# A minibinder against the thioredoxin domain of Neisseria gonorrhoeae MsrA/MsrB

The surface covered by this 71-residue minibinder centred on an exposed tryptophan, proline and leucine near the start of a helix, with loops on either side. It belongs to the thioredoxin domain of the Neisseria gonorrhoeae peptide methionine sulfoxide reductase MsrA/MsrB.

Target sequence: LALGACSPKIVDAGTATVPHTLSTLKTADNRPASVYLKKDKPTLIKFWASWCPLCLSELGQAEKWAQDAKFSSANLITVASPGFLHEKKDGEFQKWYAGLNYPKLPVVTDNGGTIAQNLNISVYPSWALIGKDGDVQRIVKGSINEAQALALIRNPNA

Starting binder: SEEERDEAIVMAAQEAYLEIMDAKEAGDPRAFRRALRRLRRLLDKLRGRETVDEKAFRLMVQILEELEREQ

The two are predicted to dock like this:
């Protein structure tokens, strides 16, 4: 049973789907989220919260991955969920986030946490791989390293 | 492994934080104090661990201390 000790991080998505509203959301600096969402690519989402210290320690890594050509086969974004799971409300979150220095990190805000709720995200960080057609292909609970993240976008069926 | 154990403690600390916030919202001081003690015990287990980012640990302790001042 060694696999139980290895923190099983991948959860089967079953028939879950992402609401159609992802592209209609805004970034934390108030741009359309669609600027980060090419239609012909899957989307890899990191879910995080301002009260999650592990998430905060990993934001720089997520920023680097979002800019790295190795990840170019997918849209890599992060989603914060103001007003969900005790996250700061929208205006407070935006003000708090503006004080951080991650100018190239894609942060999409989903007020009320509709996407996180639909995917049953209850721990942070969590990751989801969304197919180009909006289908949820994989959910991973907890942190992942670069090799694991690349494996997700290069082989979403595995 | 020690990394897997530390990860589990971090996740348990996250759960304790959410319990604290739920108790605060519900106005339940017994549940608040109980969850706060649990968070403190969990963070004490992480003190000085090389597998845990020191800055993230200090932020979590700061959060804990602020909550302790509330009740």
């Amino acid at each position: 049973l060694a696999l139980g000790a290895c923190s099983p991080k991948i959860v089967d998505a079953g028939t879950a789907t992402v609401p159609h509203t992802l592209s209609t959301l805004k970034t934390a600096d108030n741009r359309p989220a669609s600027v980060y969402l090419k239609k012909d690519k899957p989307t890899l989402i990191k879910f995080w919260a301002s009260w999650c210290p592990l998430c905060l320690s990993e934001l720089g890594q997520a920023e680097k991955w979002a800019q790295d050509a190795k990840f170019s086969s997918a849209n890599l974004i992060t989603v914060a969920s103001p007003g969900f799971l005790h996250e700061k409300k929208d205006g407070e979150f935006q003000k708090w986030y503006a004080g951080l220095n991650y100018p190239k990190l894609p942060v999409v805000t989903d007020n009320g946490g509709t996407i996180a709720q639909n995917l049953n995200i209850s721990v942070y960080p969590s990751w989801a791989l969304i197919g180009k057609d909006g289908d949820v292909q994989r959910i991973v609970k907890g942190s992942i390293n670069e090799a694991q993240a690349l494996a997700l976008i290069r082989n979403p069926n595995a | 492994s020690e990394e897997e154990r530390d990860e589990a403690i971090v996740m348990a600390a996250q759960e304790a934080y959410l319990e604290i916030m739920d108790a605060k919202e519900a106005g339940d001081p017994r549940a608040f104090r109980r969850a706060l003690r649990r968070l403190r015990r969990l963070l004490d287990k992480l003190r000085g661990r090389e597998t845990v980012d020191e800055k993230a640990f200090r932020l979590m302790v700061q959060i804990l201390e602020e909550l302790e001042r509330e009740q």

The binder met this surface mainly through its first and third helices. All structures, and all judgements of stronger, weaker or unchanged binding, were computed rather than measured. Each candidate was compared with the parent sequence, meaning the best design at that point.

## Helix 1 at the target's Tyr124 loop

Swapping the binder's Gln14 to Ser was predicted to leave a probably weaker binder. Gln14 had rested against target Trp51 and Tyr124 and hydrogen-bonded to the Tyr124 backbone. Serine may have been too short to do the same, but the candidate could not be placed reliably on the target and was set aside.

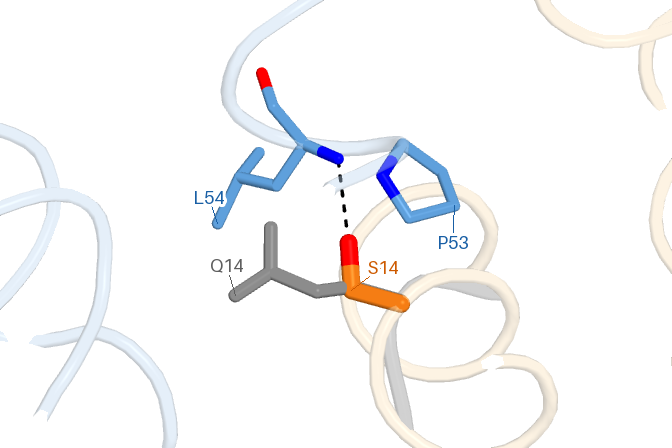
Gln14 to Ser near target Pro53 and Leu54, with the old binder laid onto the new pose, the old side chain gray, the new one orange and target residues blue. Only one of the repeated predictions is pictured each time, with dashes for its possible hydrogen bonds; some don't hold up in repeat predictions, and the text doesn't count them.

Following Gln14 to Asp, Arg49 to Lys and Met60 to Phe, predicted binding was probably reduced. In the parent sequence, which was kept, Met60 had touched target Pro53 and Arg49 had made no lasting contact. The new pose was again uncertain, so no single substitution could be blamed.

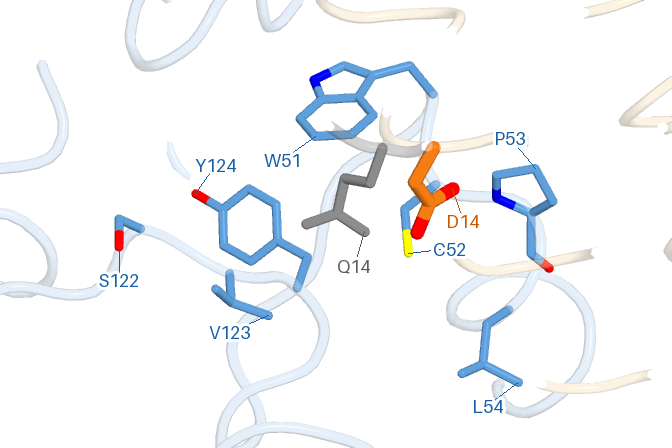
Gln14 to Asp among target Trp51, Pro53, Val123 and Tyr124.

## Helix 3 and the patch around target Pro53

Given Met60 to Phe alone, computed binding rose, and this became the parent sequence. Both side chains lay on target Pro53, but an aromatic face may have suited the proline ring better than a flexible chain did. Binder Ile63 also reached Pro53, while binder Asp53 drew back from target Ser57.

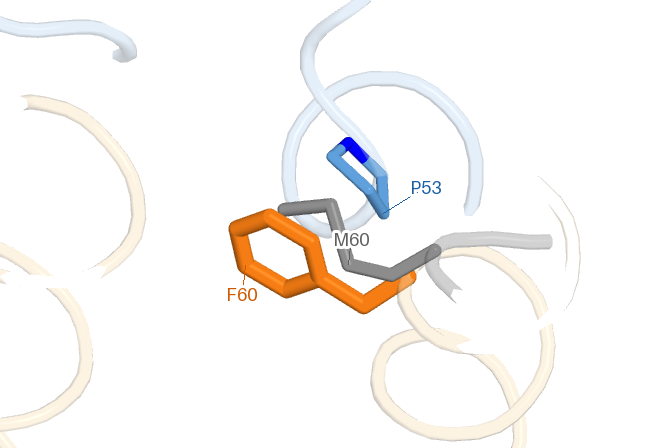
Met60 to Phe beside target Pro53.

With Glu7 to Gln and Lys55 to Glu, the candidate ranked alongside the parent sequence in predicted binding and was not adopted. Binder position 7 left target Cys6 and only grazed Ser143. Binder position 55 met target Ser57 with either charge, suggesting little charge preference there.

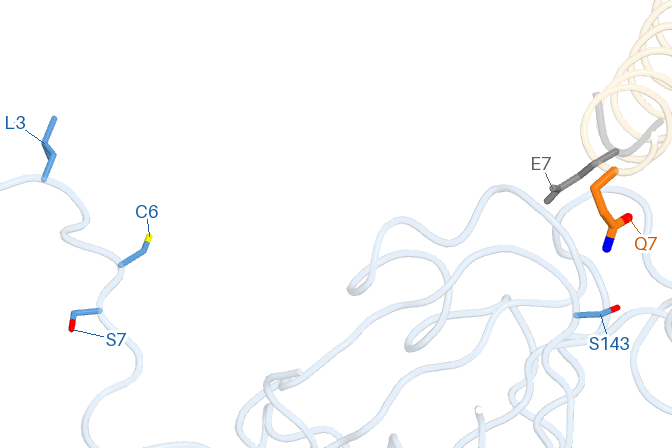
Glu7 to Gln with target Leu3, Cys6, Ser7 and Ser143.

Scoring Glu7 to Gln, Lys55 to Glu and Ile63 to Met suggested far better binding, and all three were carried forward. Binder Gln7 brushed target Leu54, and Glu55 stayed on target Ser57. Since that pair had been neutral, the gain pointed to Met63, at least in their company. It touched target Pro53 as isoleucine had, but its longer, unbranched chain may have fitted more closely.

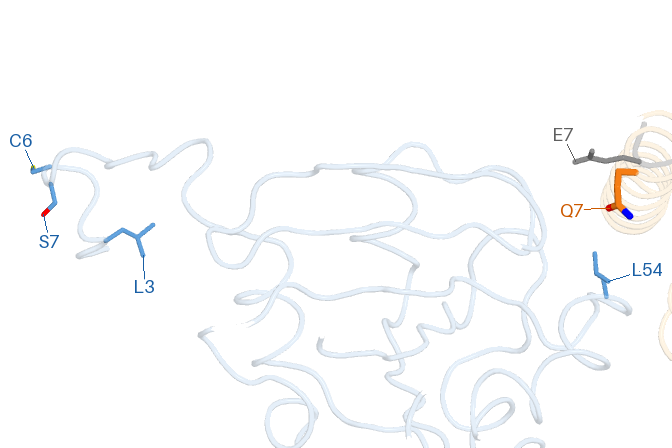
Glu7 to Gln with target Leu3, Cys6, Ser7 and Leu54.

Changing Asp53 to Tyr, Leu59 to Met and Met63 to Ile left a binder expected to be about equally good, and the parent sequence stood. Binder Tyr53 settled on target Leu54, Met59 retained target Pro53 and Leu56, and Ile63 stayed on Pro53. Added contacts, including a hydrogen bond from binder Gln7 to the backbone of target Ser143, may have offset the loss of Met63.

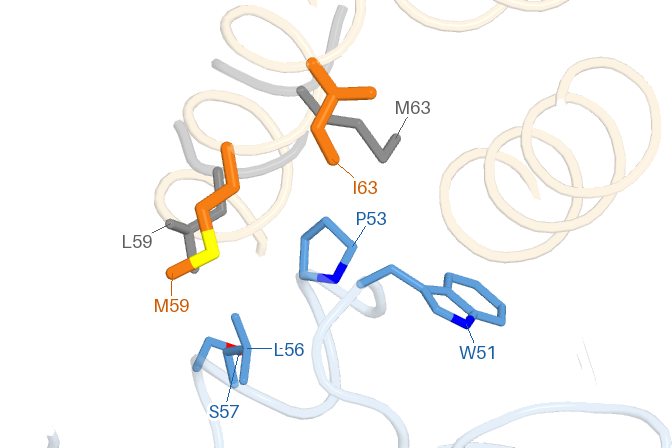
Leu59 to Met and Met63 to Ile with target Trp51, Pro53, Leu56 and Ser57.

Following Met21 to Leu, Asp22 to Val and Leu59 to Val, modelled binding was reduced. Binder position 21 moved from target His86 to Trp51, while Val59 still covered target Pro53 and Leu56. Binder Val22 touched His86 but could not replace the aspartate's hydrogen bond. That was one plausible cost in a set that was discarded without its effects being separated.

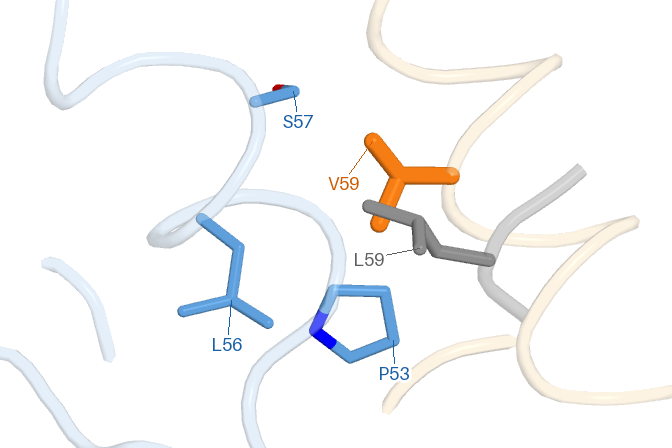
Leu59 to Val beside target Pro53, Leu56 and Ser57.

Given Ala56 to Gly, predicted binding dropped steeply, so alanine was retained. Its methyl group had pressed against target Leu54, whereas glycine only skimmed the surface. Farther away, binder Glu25 lost its hydrogen bond to target His86. Glycine probably both removed useful packing and made helix 3 less stable.

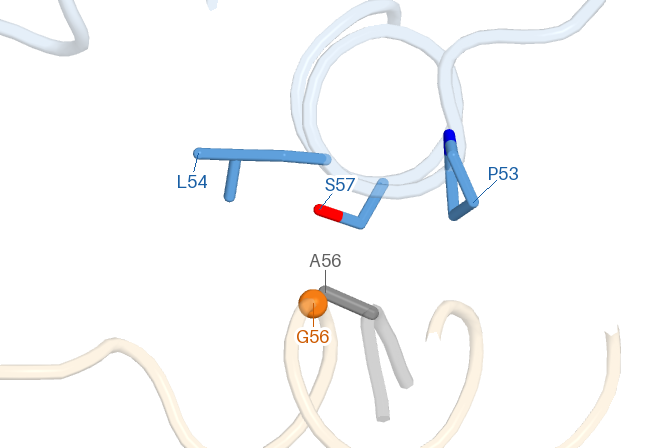
Ala56 to Gly beside target Pro53, Leu54 and Ser57.

## Helix 1 along target Leu54, Trp51 and His86

With Gln14 to Met and Met63 to Leu, the candidate ranked below the parent sequence in predicted binding. Binder Met14 lay on target Trp51 and Pro53 but lacked the amide that had bonded to target Tyr124, and binder position 63 went from Pro53 to Trp51. The whole binder shifted, and either substitution could have been responsible.

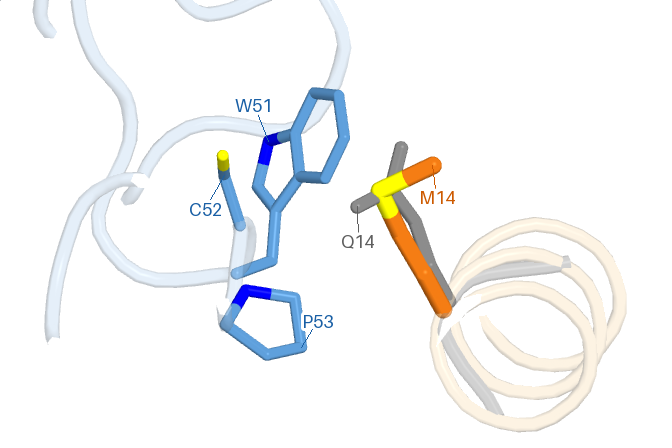
Gln14 to Met near target Trp51, Cys52 and Pro53, with the old binder laid onto the new pose.

Scoring Val10 to Tyr, Tyr17 to Met and Met63 to Ile suggested slightly poorer binding, and the set was not adopted. In a shifted pose, binder Tyr10 spread across target Pro53, Leu54 and Ser57, position 17 traded target Trp51 for Pro53, and Ile63 made only glancing contact. Binder Asp22 lost its hydrogen bond to target His86, so the new packing seemed to come at a cost elsewhere.

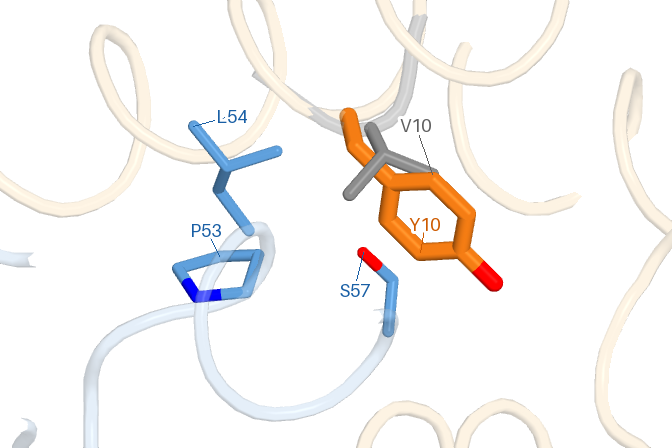
Val10 to Tyr near target Pro53, Leu54 and Ser57, with the old binder laid onto the new pose.

Swapping Gln14 to Asn was predicted to leave a weaker binder, and glutamine stayed. The shorter amide kept target Trp51 and the hydrogen bond to the Tyr124 backbone, but no longer nestled against target Val123 and Tyr124. Binder Glu25 also let go of target His86. Reach apparently mattered at position 14, beyond the ability to form that bond.

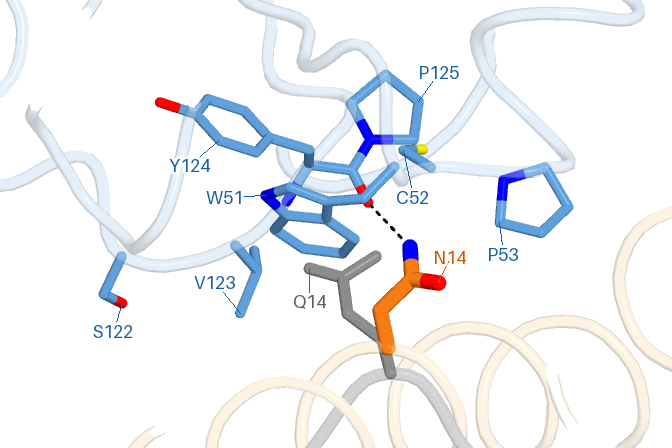
Gln14 to Asn among target Trp51, Cys52, Val123 and Tyr124.

Following Tyr17 to Met and Asp22 to Thr, computed binding was greatly enhanced, and both entered the parent sequence. Binder Met17 spanned target Trp51 and Pro53, where tyrosine had met only Trp51, and Thr22 preserved the hydrogen bond to target His86. A flexible, nonpolar chain plausibly fitted those neighbouring tryptophan and proline rings better. The gain came even though binder Gln14 moved to target Cys52 and gave up its bond to Tyr124.

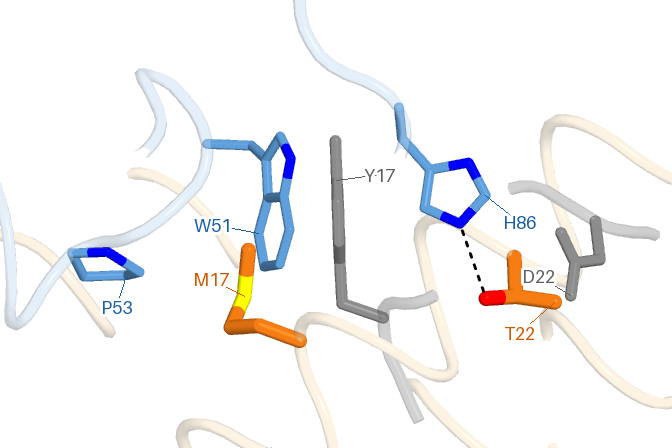
Tyr17 to Met and Asp22 to Thr with target Trp51, Pro53 and His86.

Given Gln14 to Phe, predicted binding dropped, and the substitution was rejected. The ring reached target Trp51, Val123 and Tyr124 in place of Cys52, but binder Val10 and Phe60 both came off target Leu54. Making room for it may have loosened the adjacent packing.

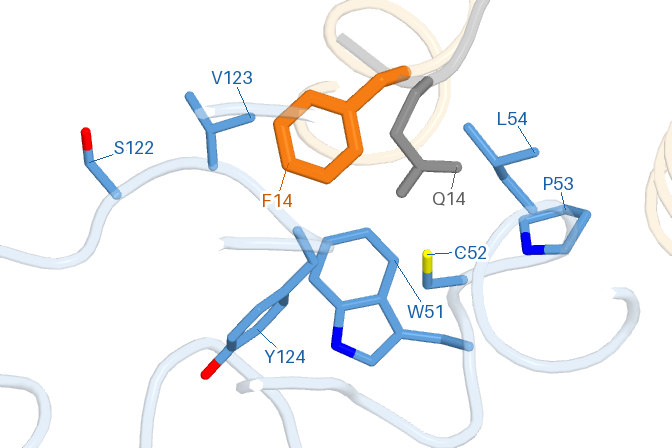
Gln14 to Phe among target Trp51, Cys52, Val123 and Tyr124.

With Thr22 to Asp, the candidate ranked level with the parent sequence in modelled binding, and threonine remained. Either residue hydrogen-bonded to target His86, suggesting that a small polar partner sufficed with or without a charge. This also pointed to Met17 as the source of the earlier paired gain.

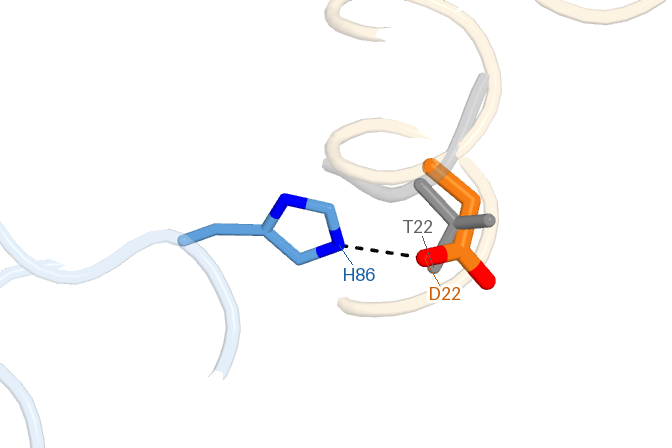
Thr22 to Asp beside target His86.

## Both helices around target Trp51 to Ser57

Scoring Met17 to Tyr, Glu55 to Lys and Leu59 to Met suggested far poorer binding, and none was kept. Binder Tyr17 held target Trp51 without Pro53, Lys55 lost hold of target Ser57, and Met59 lay against target Leu56 and Trp96, away from Pro53. The pose shifted, and thinner coverage of the proline from both helices was a possible cause of the decline.

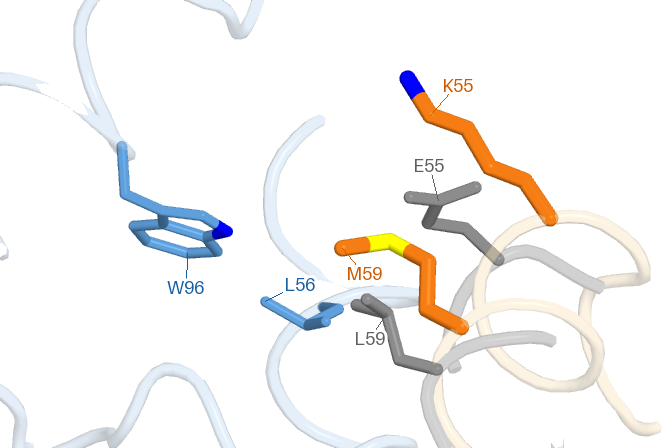
Leu59 to Met and Glu55 to Lys with target Leu56 and Trp96, the old binder laid onto the new pose.

Changing Glu3 to Ala, Val10 to Phe and Thr22 to Asp was predicted to leave a much weaker binder, so the parent sequence stood. Binder position 3 had no steady contact in either form, and Asp22 had been neutral alone, which made Phe10 the likeliest cause. Like tyrosine before it, Phe10 covered target Pro53, Leu54 and Ser57 in a displaced pose. Binder Met17 lost target Trp51, and positions 22 and 25 lost their hydrogen bonds to target His86.

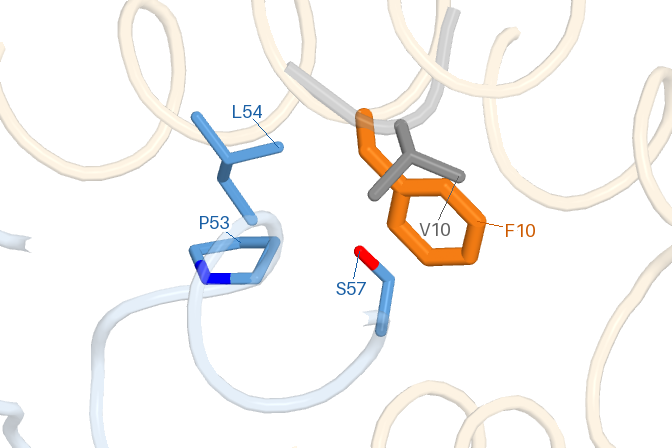
Val10 to Phe near target Pro53, Leu54 and Ser57, with the old binder laid onto the new pose.

Following Asp53 to Asn and Ala56 to Met, predicted binding was essentially unaltered, and neither was adopted. Binder position 53 gave up only a faint touch on target Ser57. Binder Met56 lay on target Leu54 and Ser57 while Val10 lost Leu54, so the larger side chain may simply have exchanged one contact for another.

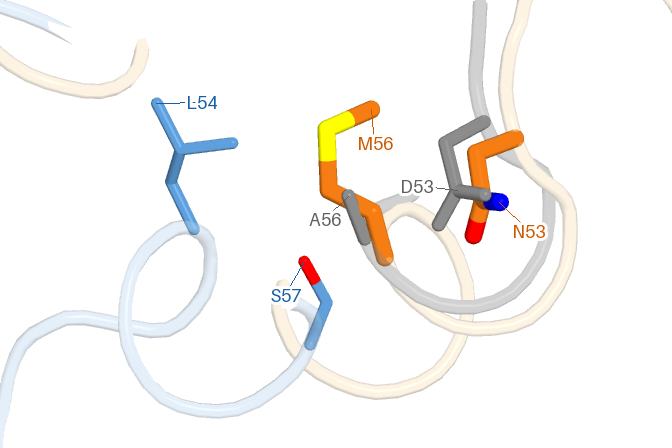
Ala56 to Met and Asp53 to Asn with target Leu54 and Ser57.

Given Met17 to Tyr alone, computed binding fell sharply, and methionine was retained. Tyrosine kept target Trp51 but lost Pro53, while binder Val10 and Met11 parted from target Leu54 and Gly142, respectively. Binder Gln14 regained its hydrogen bond to target Tyr124 without rescuing the result. This reversal isolated Met17 as a major contributor.

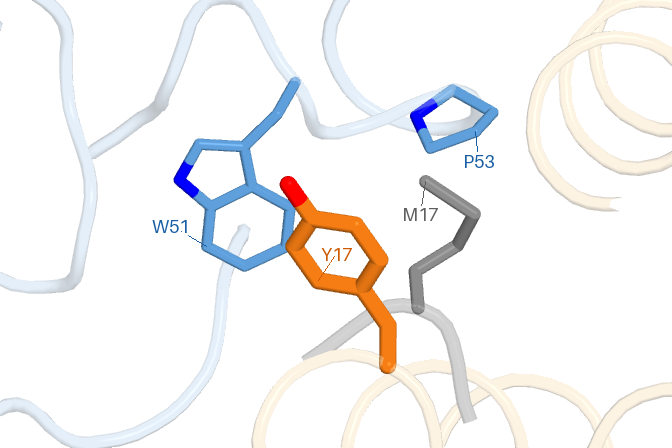
Met17 to Tyr beside target Trp51 and Pro53.

## The whole interface

The best design carried Glu7 to Gln, Tyr17 to Met, Asp22 to Thr, Lys55 to Glu, Met60 to Phe and Ile63 to Met. It was predicted to bind far better than the starting binder, and its interface was modelled with confidence.

Final binder: SEEERDQAIVMAAQEAMLEIMTAKEAGDPRAFRRALRRLRRLLDKLRGRETVDEEAFRLFVQMLEELEREQ

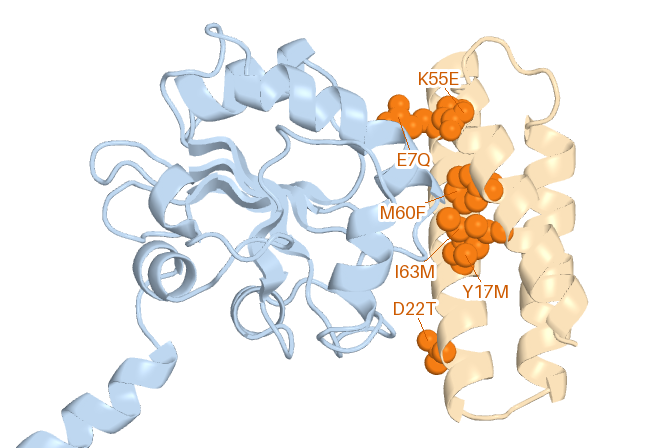
The final complex, with the target pale blue, the binder pale orange and side chains that differ from the start as orange spheres.

The predictions favored nonpolar coverage of target Trp51 and Pro53 from both helices, with flexible methionines at binder positions 17 and 63 and phenylalanine at 60. Binder Leu18, Met21 and Leu59 surrounded that core, although their separate contributions were untested. Glutamine was preferred at binder position 14, even where its backbone hydrogen bond to the target was absent. At target His86, threonine or aspartate served equally as the hydrogen-bonding partner at binder position 22, accompanied by Glu25. Binder positions 7, 53 and 55 appeared more tolerant, though they changed only in combinations.

The predictions disfavored tyrosine at binder position 17, glycine at 56, and shorter or aromatic replacements for Gln14. Less directly, they favored a small valine over an aromatic ring at position 10, where extra local packing came with a shifted binder and lost hydrogen bonding to target His86.